A tryptophan, next in sequence to a proline, sat in the middle of the site on this fatty acid desaturase from a Planctomycetota bacterium. Around it lay a mostly helical, mostly hydrophobic surface with a charged patch at one end.

Target: MEIVIPLSALPGDEGYHITKDPRVKAVEWRDLVKVSKWQAFKEVTLSLPWIAASLGCFWLIQYTGSWWWMIPAQLSAFYLFLTGLRQTHNAYHYAVGVSRRSCDLLMYFLSIVMTGSMHAVQINHLHHHRHNLTDEDVEGFTAKLSWWKAMAVGPYFPLKLHWFAFKIGKPNQIKWVYAELIGNLIWYGVVAWLTFALNQWWLGLFVLTMWAGQSGTGFFAVWTVHHGCDDEHHIARTQRGWFKNFISYQMFHHIEHHLFPAVPTCHWAKLGKRLDEQAPELREMSVY

Starting binder: KDKKEKIKEKIKEIKEKLKELMKKFIKLIKELIKKIIELIKNKGGDKNKKKEIIEKIFKIIILIMIVELKLQFLEMKLEQLEIKLEEEE

Here is the predicted structure of the unmutated complex.
């Protein structure tokens, strides 16, 4: 795969990249970084209904004895991950509309719920932005695979990101990674105690589902928005369909995000409209 | 224009609905917490009362989910109207 971003233009210029394109630079984006108090509150609480629904449905499996509740448990868990990843994604860029400390605490909370380290992913995500789809892009590696290979390496993906985070993370970020991993160990201890001492095995099912969710992120969070893209012009996919954007919580506006990472998810649709006016070809790479 | 002013009025309507839904969201979360605490305190108690509390908990969860989906829908509608307003300017 190609290294990131030799600037390239006309004959004699080696370094064209879409981020330096005059049309992209003409896009007005700075007014879109502002987040109202209601938007910030909505973002901070976005995953709570799905957390409650997922935990409730897993609990119902044990309470009722009916495994049919596994279907809504998995559906709600999928949306727990979708909304949780949206929350942490905005927090990686400190674009939630709350203090940096609140963003770090949100990432910590979701690390426990989703069984991982969101600051480890933050380290990789910011690196991914700098090295998008080049050989140095650790987070982006699944985008270069076929769909089934991207799913097959799923369990490996979060492990690779955590390993890489320890290689490149700054001390302040790494202290959060340690805190989150310790918090995960404490949570696993609590779940083990509840499962074996108090016969609450539904929580074990929930944790296993969260591991499966982590194993799916390489496909659902990376492959879907980067596959078939390049490291110079069409660097990510986007989506303009109302229904697909509704069911995805607006997360399919990925080229908009890469070009203007300070803009929060709640303003990506407006950003996409402005981008269409300046560089309309970028919408041609649509999320499947 | 009359069109521009109608768009601004609709935006104001939607922002008021968003405020109302956010208040409902907060109220429902508080009720959920109270009912979960009530269930914990009734551990080992009357089976019929326990079932009633559980049913109320899931009703509240469903209502919270409906409110969040309505918030998502209105947010997207608001963005579409704001885009239209920019086009009229």

Nothing was measured at the bench: structures were predicted, and each outcome was called from the modelled interface. The binder, 89 residues long, laid two helices along the target, and its E68 hydrogen-bonded to that tryptophan, W50. Each variant was built on the best design so far, the incumbent, and compared with it.

The first variant combined F25->Y and F73->N, and its predicted hold was far looser than the starting design's. Binder Y25 hydrogen-bonded to target T45 but gave up phenylalanine's contact with target P49, while the small, polar N73 left target W242 and only grazed F246. Either loss of nonpolar contact could have been responsible.

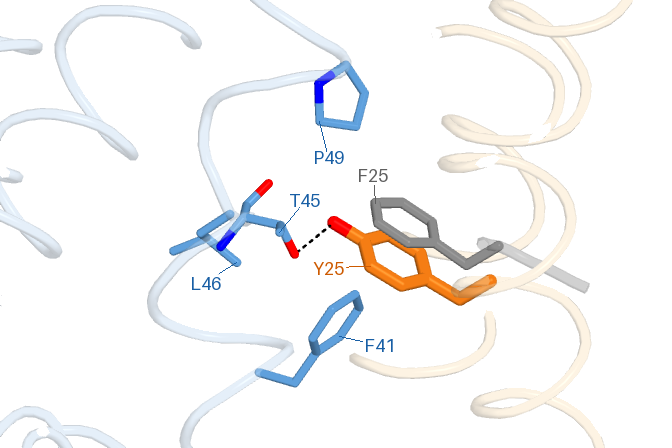
F25->Y beside target F41, T45, L46 and P49, with the old side chain gray, the new one orange and the target's residues blue. Here and below, any dashes link polar atoms that lie close in one sampled model; the description keeps to bonds found in a majority of the models.

Carrying F25->L and E55->L, the binder formed a stronger predicted interaction and became the incumbent. L25 kept only target P49 of phenylalanine's partners, and position 55 had no steady contact before or after. However, binder I29, I36 and L39 now reached target A52, W59 and Y63 respectively. Perhaps the first helix had settled closer, though neither swap could be credited alone.

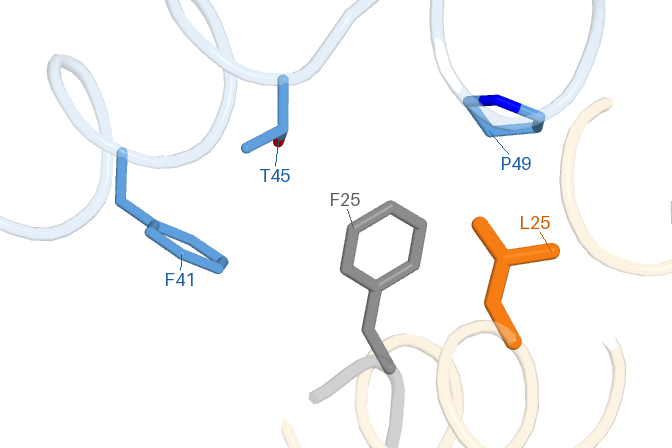
F25->L beside target F41, T45 and P49.

Together, M76->N and I83->D were predicted to disfavor binding. Binder M76 had nestled among target W242, N245, F246 and Q250, whereas the shorter asparagine just brushed the last two. D83 formed a salt bridge with target K273 but lost A269, and binder E82 lost its bridge to K270. The new charge pair apparently did not repay these losses.

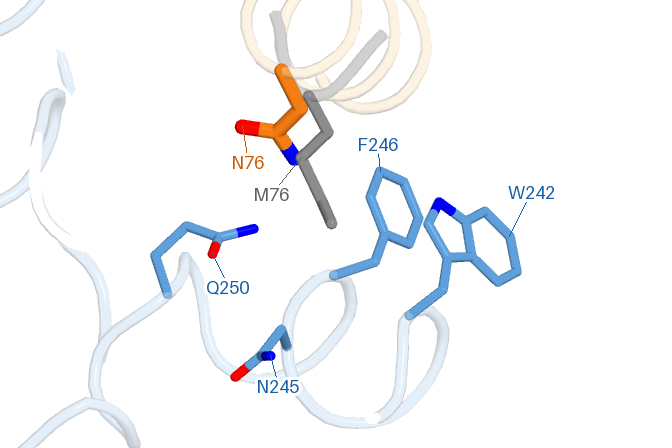
M76->N beside target W242, N245, F246 and Q250.

The binder bearing L25->R and E79->Q was expected to stick about as well as the incumbent, which stayed. R25 kept target P49 and hydrogen-bonded to T45, so a polar group was tolerable there. Q79 traded a hydrogen bond to the target's K270 backbone for bonds to Q250 and the C266 backbone, seemingly an even exchange.

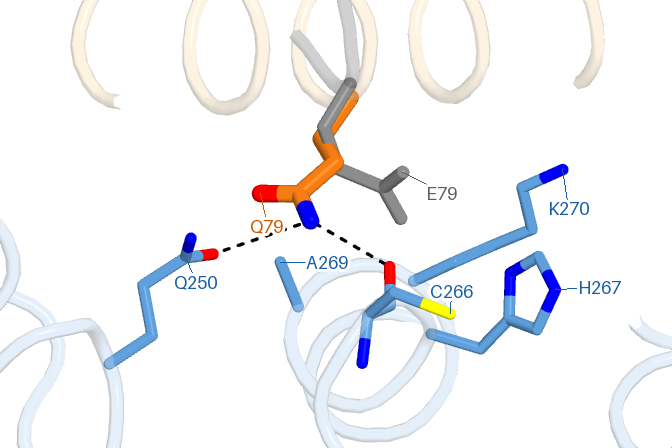
E79->Q beside target Q250, C266, H267, A269 and K270.

With M22->R and F73->L, the modelled hold was far looser. Binder M22 had spanned target W38, F41 and K42, but arginine kept only W38, and L73 moved from target W242 to F246. The whole pose shifted, pulling the first helix off target P49, A52 and W59. A positive charge near target K42 was one plausible cause, though it was not tested alone.

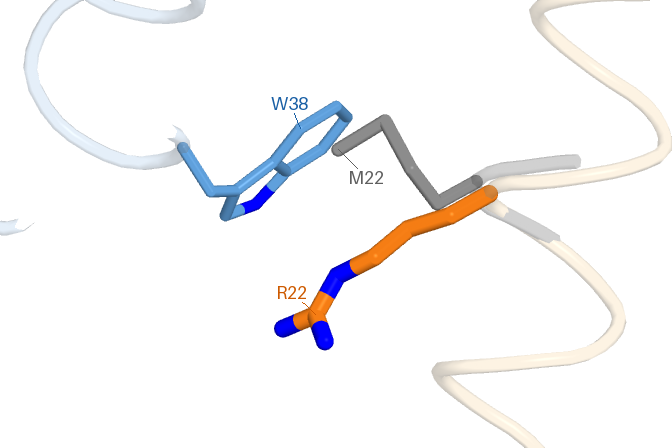
M22->R beside target W38, with the old binder laid onto the new pose.

Carrying I54->A and M65->Y, the binder made a stronger predicted interaction, and this variant took over as incumbent. Y65 preserved methionine's contacts with target W50 and A53 and added a hydrogen bond to S76; tyrosine offers both a nonpolar ring and a hydroxyl. The smaller A54 released target T64 but kept Y63, which gained hydrogen bonds to binder G44 and K50. Both swaps may have helped.

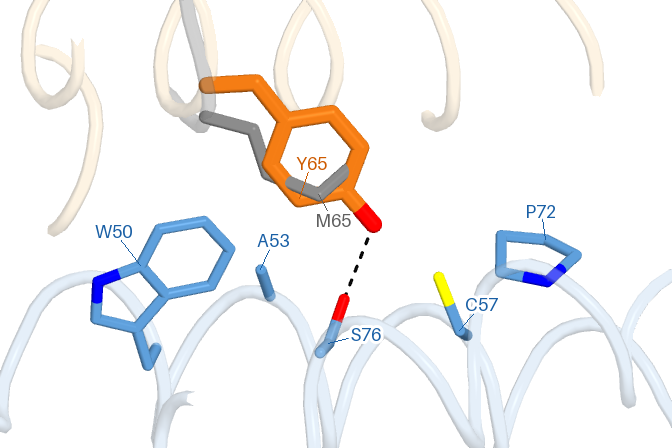
M65->Y beside target W50, A53, C57, P72 and S76.

L18->R and E79->D had a neutral influence on predicted binding and were not kept. R18 lay against target W38 as leucine had, plausibly using its long aliphatic stem. The shorter D79 left target K270, kept A269 and hydrogen-bonded to Q250.

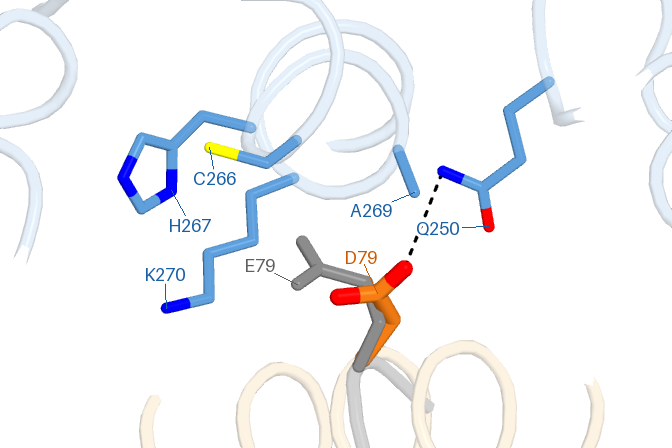
E79->D beside target Q250, C266, H267, A269 and K270.

The binder bearing K19->V and F73->V was predicted to stick about as well as the incumbent. V19 still met target W38, and V73 touched both W242 and F246. An aromatic ring was evidently unnecessary at binder position 73; unlike asparagine and leucine, valine had kept the contact with W242.

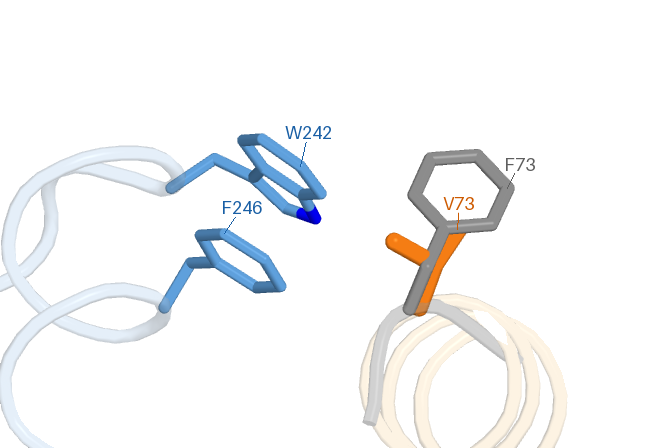
F73->V beside target W242 and F246.

Judged against the incumbent, the I36->Y and I64->E variant had a looser predicted hold. Y36 kept target W59 and added W202, but binder I40 lost W59 and I29 lost target A52, as though the larger ring had displaced them. E64 still met target P49, now setting a charge against a nonpolar ring. Either could explain the decline.

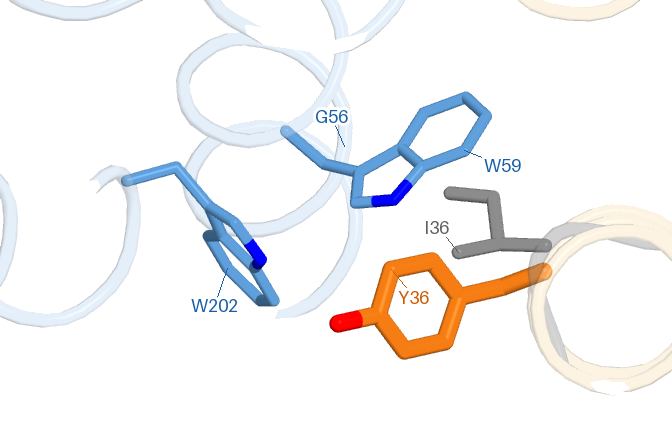
I36->Y beside target G56, W59 and W202.

Carrying I61->K and Y65->W, the binder formed a far weaker modelled interaction. K61 retained target A53, G56 and C57, a patch with no charge to pair with lysine. The bulkier W65 kept target W50 and the hydrogen bond to S76 but exchanged A53 for P72. With most contacts surviving, a buried charge or crowding may have been the cost.

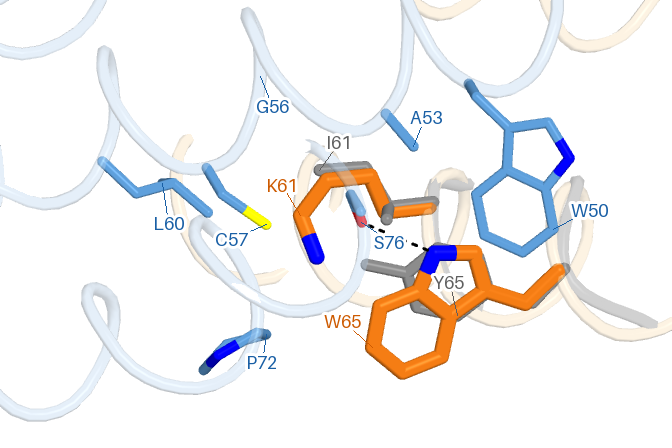
Y65->W and I61->K beside target W50, A53, G56, C57, L60, P72 and S76.

E68->Y with F73->P strongly disfavored predicted binding, and the model could not place the binder reliably. Binder E68 had rested against target W50, salt-bridged to K42 and hydrogen-bonded to Y249. Tyrosine could not supply that charge, and proline tends to break helices, so both swaps were suspect.

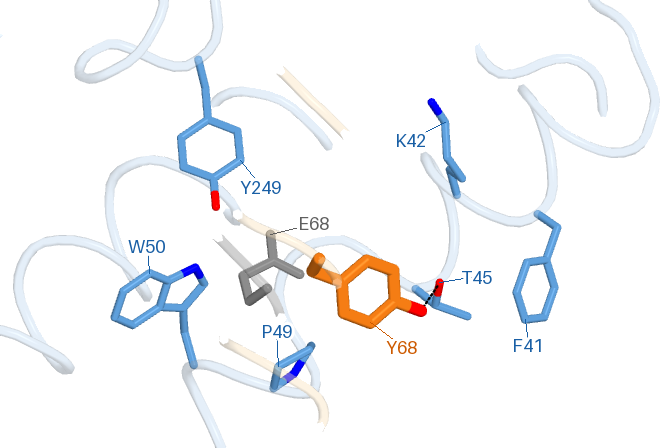
E68->Y beside target F41, K42, T45, P49, W50 and Y249.

The binder bearing I53->R and E79->M was expected to stick about as well as the incumbent. R53 only skimmed target Y63, where isoleucine had made firmer contact. M79 gave up glutamate's hydrogen bond but lay along target H267, A269 and K270, suggesting that this position needed neither charge nor polarity.

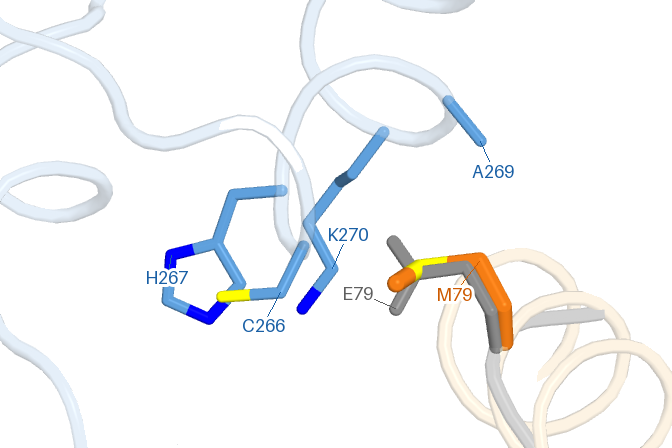
E79->M beside target C266, H267, A269 and K270.

With K19->G and I57->V, the predicted hold was neither firmer nor looser. Glycine dropped the contact with target W38, while V57 still reached target W59 and L60. The hydrogen bonds from binder G44 and K50 to target Y63 also vanished, so they probably contributed little.

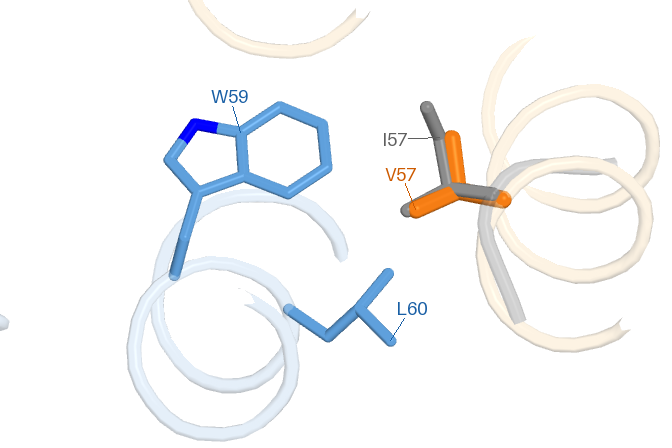
I57->V beside target W59 and L60.

Carrying K19->I and Y65->R, the binder had a far weaker predicted interaction and no dependable pose. Since binder position 19 had accepted valine and glycine, suspicion fell on R65, which replaced the ring beside target W50 and A53 with a flexible, charged chain.

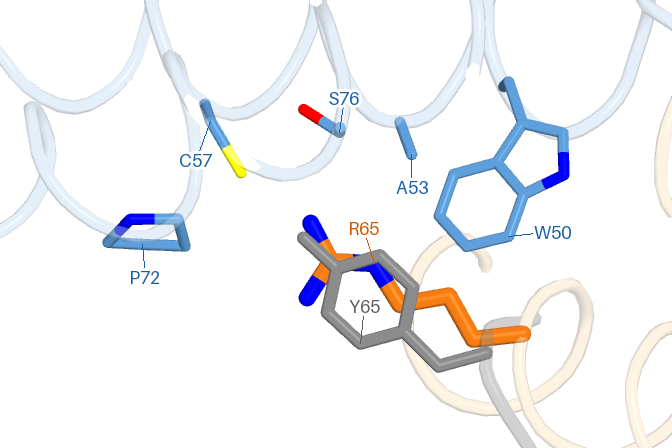
Y65->R beside target W50, A53, C57, P72 and S76.

K19->I with Q72->H had a neutral influence on predicted binding. I19 made no lasting contact, while H72 kept glutamine's partners, target F246 and Y249, and added a hydrogen bond to the F246 backbone. Tolerance of K19->I here strengthened the case against Y65->R in the previous variant.

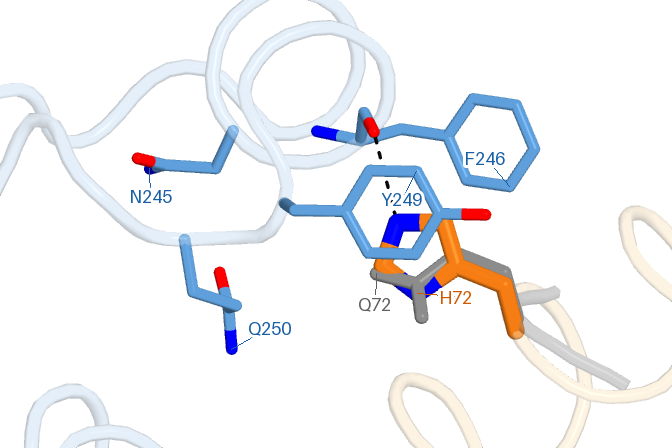
Q72->H beside target N245, F246, Y249 and Q250.

The binder bearing K50->T and M76->E was predicted to stick far worse than the incumbent, and its placement became uncertain. Binder K50 had touched target Y63 through a side-chain contact and a hydrogen bond, but that bond had been lost harmlessly before. The likelier problem was E76, a charge where methionine had met target W242 and F246, although the swaps were not separated.

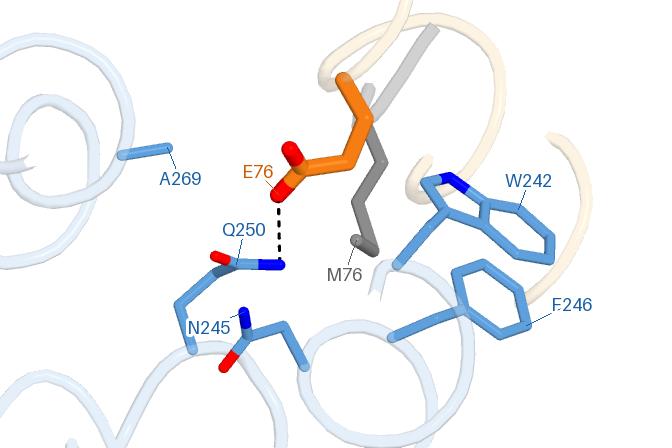
M76->E beside target W242, N245, F246, Q250 and A269.

With I53->V and I57->M, the modelled hold was essentially unchanged, and the incumbent stayed. V53 still touched target Y63, and M57 kept target W59 while losing L60. This end of the interface appeared to accept nonpolar side chains of various shapes.

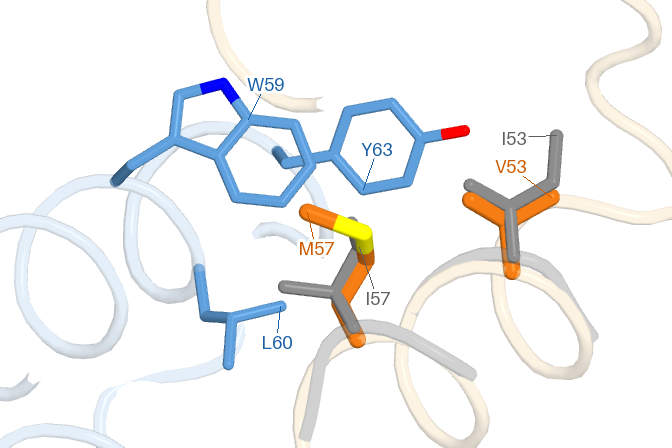
I57->M and I53->V beside target W59, L60 and Y63.

The best design overall therefore carried F25->L, E55->L, I54->A and M65->Y. Its interface was confidently modelled, and its predicted binding was far better than the starting design's.

Final binder: KDKKEKIKEKIKEIKEKLKELMKKLIKLIKELIKKIIELIKNKGGDKNKKKEIALKIFKIIILIYIVELKLQFLEMKLEQLEIKLEEEE

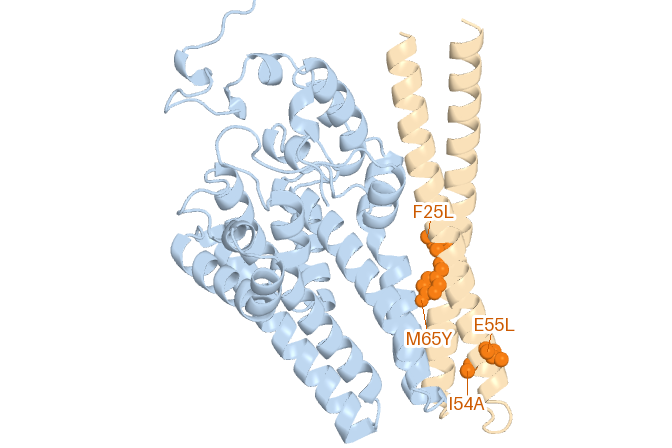
The whole final complex, with the target pale blue, the binder pale orange and the side chains that differ from the start as orange spheres.

For this target, the predictions favored a largely nonpolar face with a few well-placed polar groups, though paired swaps left most individual roles as inferences. At its center, they favored binder Y65 against target W50 and A53 with its hydroxyl reaching S76, flanked by isoleucines at binder positions 61 and 64 and by E68 engaging target K42 and Y249. On either side, they favored methionines: M22 across target W38, F41 and K42, and M76 against W242 and F246. Binder position 25 did well with a side chain touching target P49, position 36 with isoleucine against W59, and position 73 with phenylalanine or valine against W242. Binder positions 18, 19, 53, 57, 72 and 79 tolerated the changes tried.

The predictions argued against charge at binder positions 22, 61, 64, 65 and 76, against a short polar residue at 73 or 76, and against extra bulk at 36 or 65. Replacing E68 while putting proline in the helix also fared badly. New hydrogen bonds and salt bridges seemed to offer little when they came at the expense of nonpolar contact.